Target: DUF4168 domain-containing protein from unclassified Moorena.

Target sequence: MVGCSSSPDPDPTAAIPTVASSEVKSQELKNYAKAVLAIDQNRQGVYEDIQELTKDKDKIVPEINCTQVKTIAALRRNIRDLAVNYCNRSKTIAESHDLTISRFNSITVSAQSDQKLQRRIHNELVRLQQN

Starting nanobody (VHH) sequence: EVQLVESGGGLVQPGGSLRLSCAASGSTFRFQAMAWYRQAPGKGRELVAGIDFWGSTKYADSVKGRFTISRDNAKNTLYLQMNSLRPEDTAVYYCAFSEILVPTPDSRVYWGQGTLVTVSS

Here is the predicted structure of the unmutated complex.
């Protein structure tokens, strides 16, 4: 008689390394803010395209998470193509601002729970918008 | 200064759809967390959907798969697409704007006046 494994474990390989606010230097923070602003502009256009593709069939616009390959692979072909292009362009944008995509994602994940880092990013985004 | 005005509510039959809009003004809209809350008669306000500064979304379990939050920075507008509406979705819907990057219950929040959604046959 063979028993099945009784519980699902969390996927430990899904964890993105975090960084402390003090580990993000001033210039890196400025580069991050520029990259995330440029990525945000591109995301708005991609989202509008996805809305058009989903309005008659799915009526639900899927969330795109570039770090979760399975969620991208599960999308319908035409939506998946937009998501892959968005993710590739986002990587290129980060790299053009001297950030690896891995480092960009670490700062993003860390900022979602680190209020000091959030405030530093917010202040830099405000400065950039004023110029 | 942020000013929020909701629209798009109304009476709809079960299974129907509505799209709520929230027109926001202010230079910080693109860099702030935004959310939709609702309040049914005799109940407190509850989070329906949120979108953070990075565009990451979250949903109440009761609406996941049926509602979609989105925003359009060019039009300074926050949206809630509500599909497969049910009588329990009946509530006043409020948009909410936070001055921090991630919506939390403790952050300073600006509220709109609300738009009524009634789902009834």
């Amino acid at each position: 008689m063979v028993g099945c494994s009784s519980s699902p474990d969390p996927d430990p390989t899904a964890a993105i390394p975090t960084v402390a606010s003090s580990e993000v230097k001033s210039q890196e923070l400025k580069n991050y803010a520029k990259a995330v602003l440029a990525i945000d502009q591109n995301r708005q256009g991609v989202y509008e395209d996805i809305q058009e593709l989903t309005k008659d069939k799915d009526k639900i616009v899927p969330e795109i998470n570039c770090t979760q390959v399975k969620t991208i692979a599960a999308l319908r072909r035409n939506i998946r193509d937009l998501a892959v292009n968005y993710c590739n362009r986002s990587k290129t944008i980060a790299e053009s601002h001297d950030l690896t995509i891995s480092r960009f994602n670490s700062i993003t994940v860390s900022a979602q729970s680190d209020q000091k880092l959030q405030r530093r990013i917010h202040n830099e985004l405000v400065r950039l918008q004023q110029n | 200064e942020v000013q929020l005005v909701e629209s798009g509510g109304g009476l709809v039959q079960p299974g129907g759809s509505l799209r709520l809009s929230c027109a926001a003004s202010g230079s910080t809209f693109r860099f702030q967390a935004m959310a939709w809350y609702r309040q049914a008669p005799g109940k407190g306000r509850e989070l329906v959907a949120g979108i953070d500064f990075w565009g990451s979304t979250k949903y109440a379990d009761s609406v996941k798969g049926r509602f979609t939050i989105s925003r359009d920075n060019a039009k300074n507008t926050l949206y809630l697409q509500m599909n497969s509406l049910r009588p329990e979705d009946t509530a006043v819907y409020y948009c909410a704007f936070s001055e921090i990057l991630v919506p939390t219950p403790d952050s300073r929040v600006y509220w709109g006046q609300g738009t009524l959604v009634t789902v009834s046959s």

All structures and binding effects described here are computed predictions, not experimental measurements.

## Mutant 1: p.Trp54Phe

The mutation shrinks the aromatic ring at binder position 54 in CDR2 (numbered sequentially along the chain). The starting design has no reliable placement on the target, so Trp54 has no assignable contacts. The mutant scores below the start, which remains the working design. It cannot be placed either, leaving the drop unexplained.

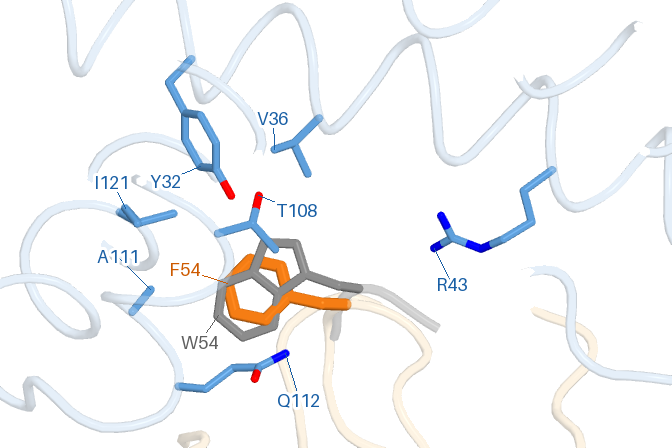
Close-up of p.Trp54Phe, with the old side chain gray, the new one orange and target residues, including Tyr32, Thr108 and Ala111, blue. Dashes in these pictures mark polar contacts in a single prediction; some don't hold up in repeat predictions, and the text doesn't count them.

## Mutant 2: p.Gln32Glu

In CDR1, Gln32, whose partners are unknown, becomes an acid of similar size. This is predicted to impair binding and is dropped. The pose is still too uncertain to show what the charge meets.

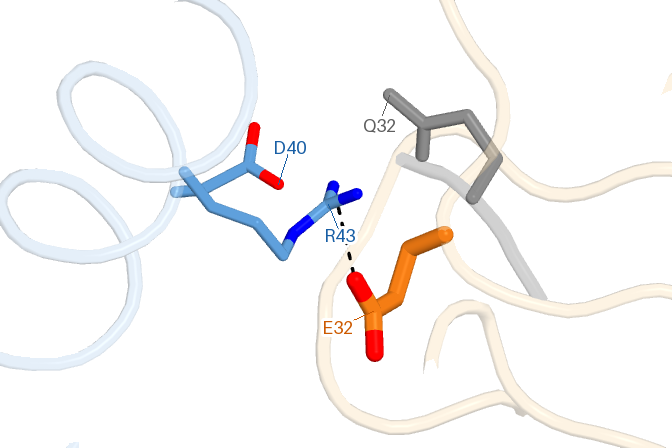
The p.Gln32Glu site with target Asp40 and Arg43, the old binder overlaid on the new pose.

## Mutant 3: p.Phe31Tyr/p.Trp54Phe

A hydroxyl is added to Phe31 in CDR1, alongside the smaller ring at 54; neither original residue has established contacts. The pair scores below the working design and is discarded. No dependable pose emerges, although p.Trp54Phe is already unfavorable alone in this background.

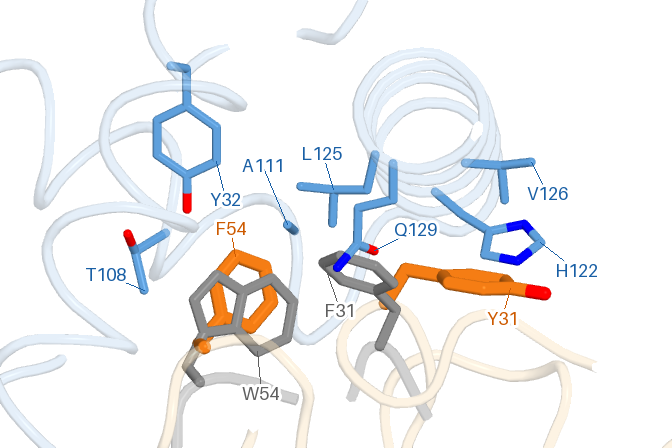
View of p.Phe31Tyr/p.Trp54Phe with target residues including Tyr32, His122 and Leu125.

## Mutant 4: p.Phe53Asn

Phe53 in CDR2, also without defined partners, gives way to a small polar amide. Predicted binding worsens, so Phe53 stays. The docking remains unresolved and offers no explanation.

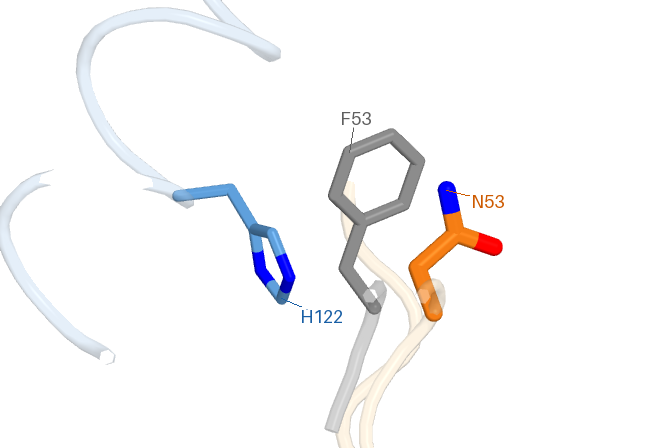
The p.Phe53Asn site with target His122, the old binder superposed on the new pose.

## Mutant 5: p.Gln32Leu/p.Trp54Tyr

Binder Gln32 becomes hydrophobic and Trp54 trades its indole for a phenol, again with no trustworthy prior contacts. The mutant scores below the start and is set aside. Its placement is uncertain, and the two effects cannot be separated.

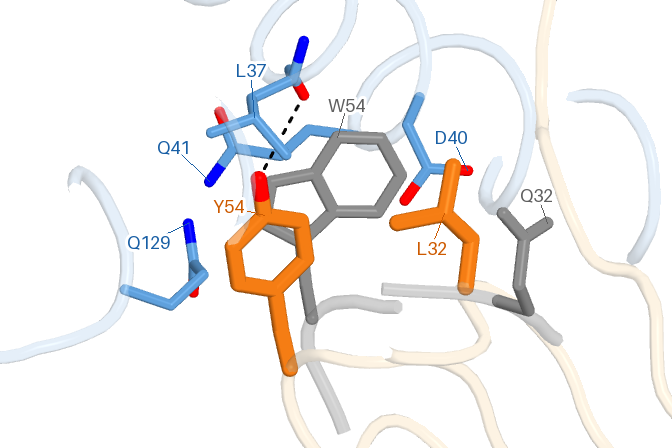
View of p.Gln32Leu/p.Trp54Tyr with target Leu37, Asp40, Gln41 and Gln129, the old binder overlaid on the new pose.

## Mutant 6: p.Ser27Ala/p.Val102Thr

Ser27 in CDR1 loses a hydroxyl and Val102 in CDR3 gains one; neither has known contacts. Together they are predicted to improve binding, and the mutant becomes the working design.

The nanobody can now be placed. Ala27 makes no consistent contact, while Thr102 grazes target Gln118. A polar side chain may suit that amide better than valine does, but this mutant isolates neither mutation.

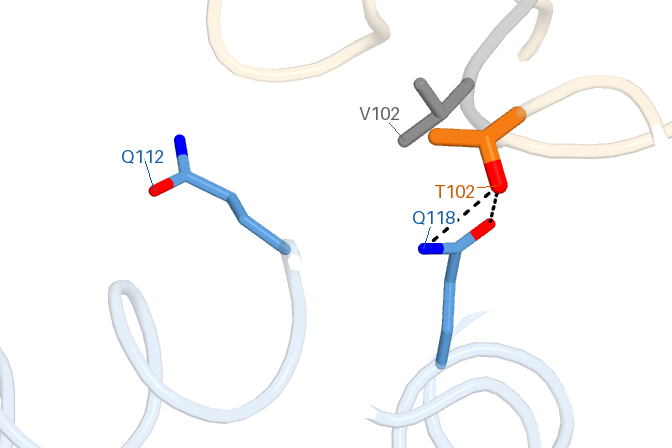
Close-up of p.Val102Thr with target Gln112 and Gln118.

## Mutant 7: p.Trp54Tyr/p.Thr102Val

Tyrosine replaces Trp54, which hydrogen-bonds to target Tyr32 and rests against target Thr108, Ala111, Gln112 and Ile121. Thr102, in light contact with target Gln118, reverts to valine. The mutant scores far below the working design and is rejected.

It no longer docks reliably. Losing the indole's fit, the threonine hydroxyl or both could be responsible.

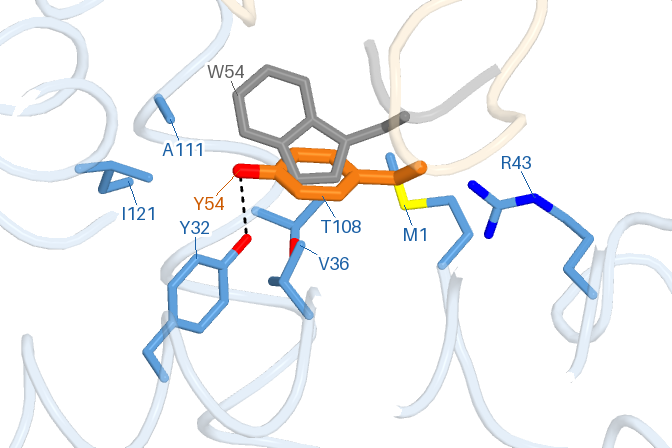
Close-up of p.Trp54Tyr with target residues including Tyr32, Thr108, Ala111 and Ile121.

## Mutant 8: p.Ile100Thr

Ile100 in CDR3, which has no persistent target contact, becomes a smaller, polar threonine. The mutant scores above the working design and replaces it.

Thr100 only brushes target Gln118, too little to explain the gain. Threonine may be easier to accommodate beside this polar surface while preserving the branched shape.

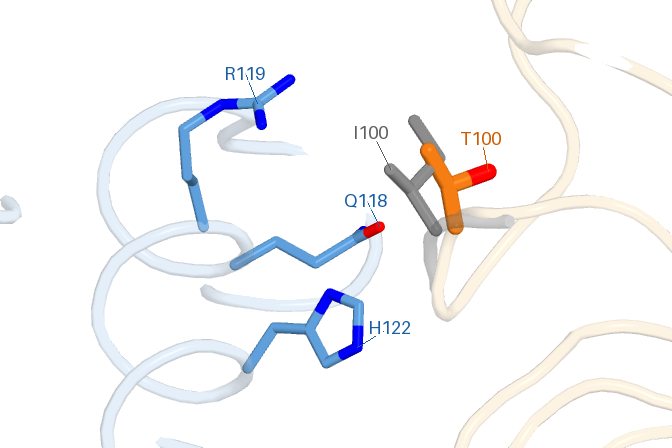
The p.Ile100Thr site with target Gln118, Arg119 and His122.

## Mutant 9: p.Phe53Leu/p.Leu101Phe

These mutations exchange an aromatic and an aliphatic side chain. Phe53 lies against target Val36 and Leu125. Leu101 in CDR3 contacts target Gln118 and His122, and also makes a backbone hydrogen bond to Gln118. The exchange is predicted to impair binding severely, and neither mutation is kept.

No credible pose remains. Leucine may underfill the site at 53, or phenylalanine may crowd the one at 101.

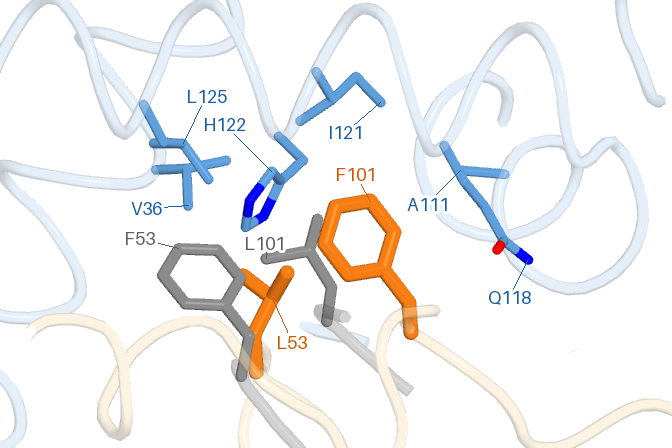
View of p.Phe53Leu/p.Leu101Phe with target residues including Val36, Gln118, His122 and Leu125.

## Mutant 10: p.Phe53Ile

Here Phe53 alone changes, replacing the ring against target Val36 and Leu125 with a branched aliphatic group. The result scores below the working design, which keeps its phenylalanine.

Ile53 makes a backbone hydrogen bond to target Arg43 but loses the hydrophobic packing, and a backbone hydrogen bond from Thr102 to target Gln118 also disappears. Hydrophobicity alone seems insufficient: the patch probably needs the ring's reach and flat face.

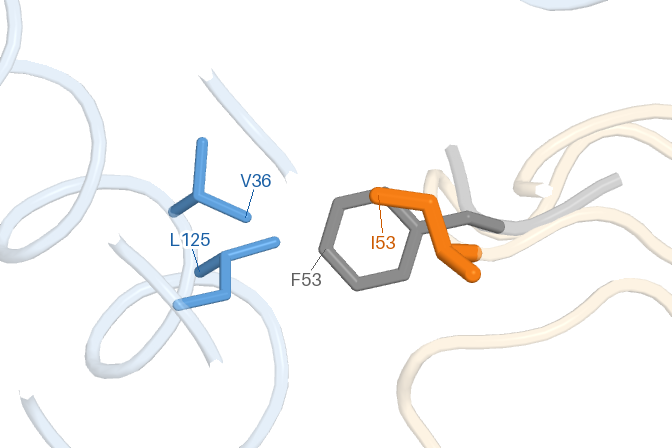
Close-up of p.Phe53Ile with target Val36 and Leu125.

## Mutant 11: p.Gly55His

Gly55 in CDR2, which only skims target Arg43 and Glu63, acquires an imidazole side chain. This is predicted to improve binding and is carried forward.

His55 sits against target Arg43. It likely fills space that glycine leaves empty, with a ring polar enough for charged surroundings.

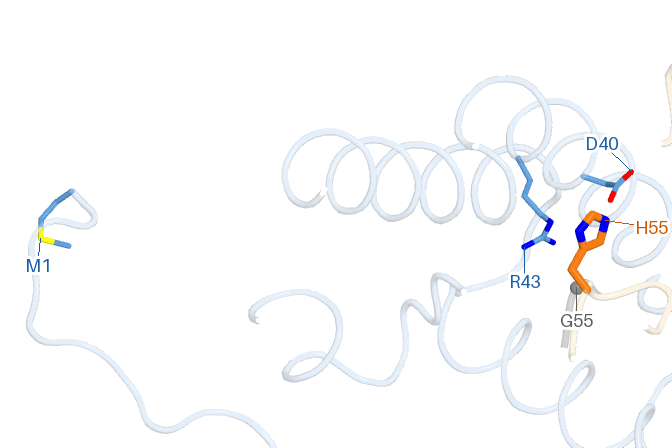
The p.Gly55His site with target Met1, Asp40 and Arg43.

## Mutant 12: p.Trp54Phe

Phenylalanine replaces Trp54, which at this stage hydrogen-bonds to target Tyr32 and contacts target Thr108, Ala111 and Gln112. Scoring above the working design, the mutant takes its place.

Phe54 keeps that packing, gives up the bond to Tyr32 and forms a backbone-to-backbone hydrogen bond with target Met1. Thr102 loses its packing against target Gln118. The same mutation is unfavorable in mutant 1, so its value appears to depend on the intervening changes, perhaps the neighboring His55.

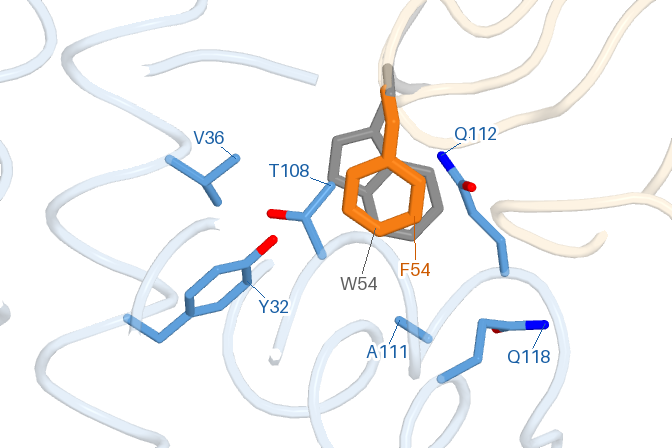
Close-up of p.Trp54Phe with target residues including Tyr32, Thr108, Ala111 and Gln112.

## Mutant 13: p.Asp52Thr

Asp52 in CDR2, in marginal contact with target Gln112, becomes a neutral, branched threonine. The mutant scores far below the working design, so Asp52 is retained.

Thr52 has no stable partner, and contacts shift elsewhere. Binder His55 and Asn73 gain hydrogen bonds to target Asp40, against which Asn73 also packs. Meanwhile Phe31 leaves target Leu37, Leu101 leaves target Leu125, and Asp72 loses its hydrogen bond to target Gln44. Such scattered changes suggest that Asp52 supports the loop shape or docking angle.

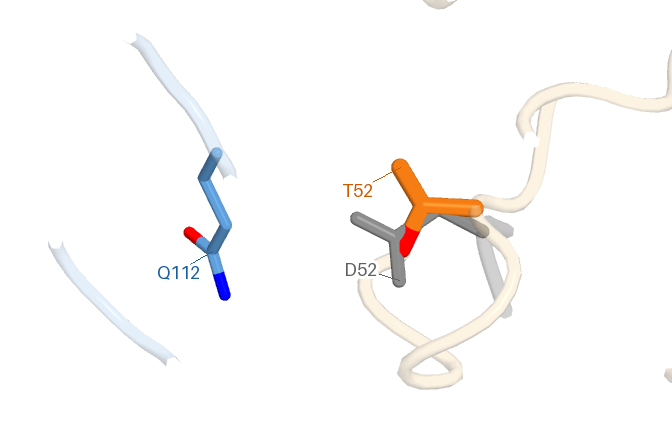
The p.Asp52Thr site with target Gln112.

## Mutant 14: p.Ala27Ser

Ala27, with no regular target contact, returns to serine. Predicted binding is essentially unchanged, and the working design keeps alanine.

Ser27 likewise finds no lasting partner, although framework Gln81 now contacts target Ile60. This indifference suggests that p.Val102Thr is the useful half of mutant 6, though the background has since changed.

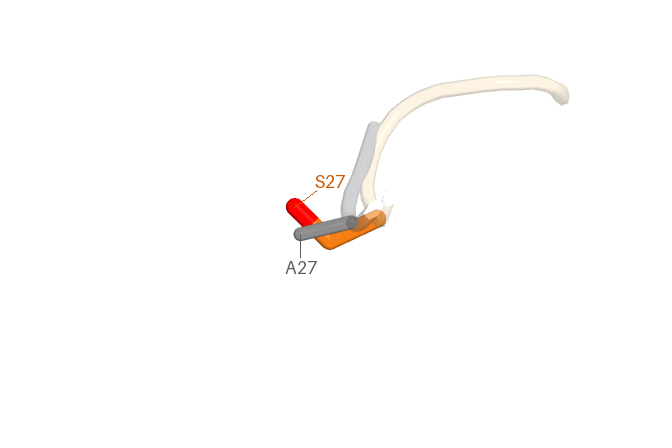
Close-up of p.Ala27Ser, with no target residue near enough to draw.

## Mutant 15: p.Gln32Tyr/p.Ala33Ser

In CDR1, tyrosine replaces Gln32, which lightly touches target His122, and serine replaces Ala33, which has no consistent contact. The pair is predicted to improve binding, and both mutations are adopted.

Neither new residue holds a steady contact with the target, so contacts do not explain the gain. An effect on loop conformation is possible, but neither mutation can be credited alone.

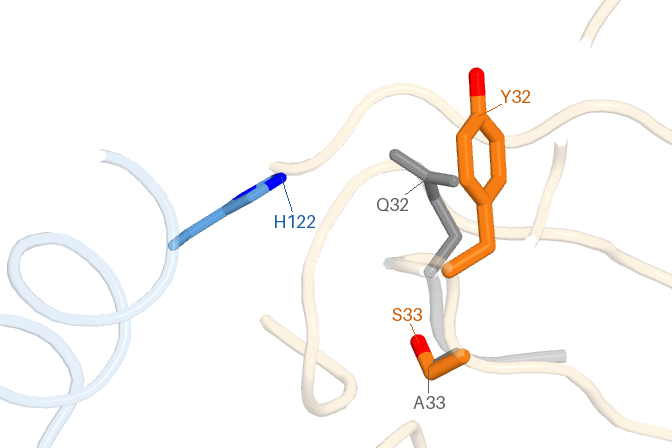
View of p.Gln32Tyr/p.Ala33Ser with target His122.

## Final design

Mutant 15 is the best design overall, scoring far above the start with a confidently modelled interface. It carries p.Ser27Ala/p.Gln32Tyr/p.Ala33Ser/p.Trp54Phe/p.Gly55His/p.Ile100Thr/p.Val102Thr.

Final sequence: EVQLVESGGGLVQPGGSLRLSCAASGATFRFYSMAWYRQAPGKGRELVAGIDFFHSTKYADSVKGRFTISRDNAKNTLYLQMNSLRPEDTAVYYCAFSETLTPTPDSRVYWGQGTLVTVSS

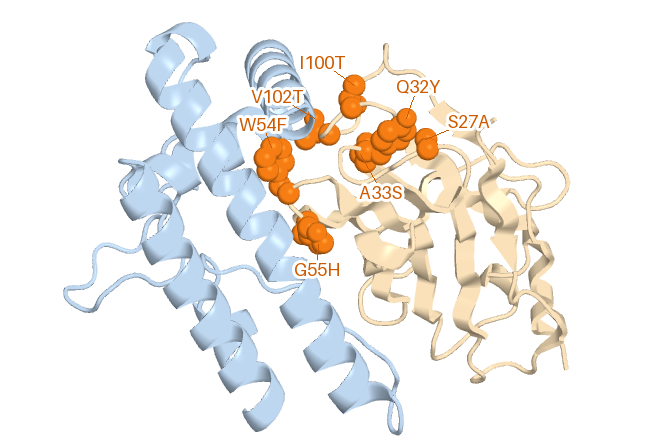
The final complex, with the target pale blue, the binder pale orange and side chains that differ from the start as orange spheres.

## What the target favors

The predictions favor a hydrophobic center laid against the target's helices. Binder Phe31 covers target Leu37, His122, Leu125, Val126 and Gln129; Phe53 meets target Val36, Asp40 and Leu125; and Phe54 rests on target Thr108 and Ala111. Leu101 lies along target Gln118, Ile121, His122 and Leu125, with a backbone hydrogen bond to Gln118.

Around that center, the models favor polar side chains. Binder Arg30 forms a salt bridge with target Asp40, and His55 contacts target Arg43 and hydrogen-bonds to target Glu63. Threonine suits positions 100 and 102, near target Gln118. The framework also participates, though untested by mutation: Asp72 and the Ala74 backbone hydrogen-bond to target Gln44, and Arg19 to the backbone of target Lys59.

The predictions argue against replacing the ring at 53 with a smaller side chain, and against trading Asp52 for threonine despite its minimal contact. Tyrosine at 54 and phenylalanine at 101 are suspect, but appear only in double mutants. Phenylalanine is preferred to tryptophan at 54 only in the later, well-placed design, so a mutation that scores poorly before a pose is established can merit another test.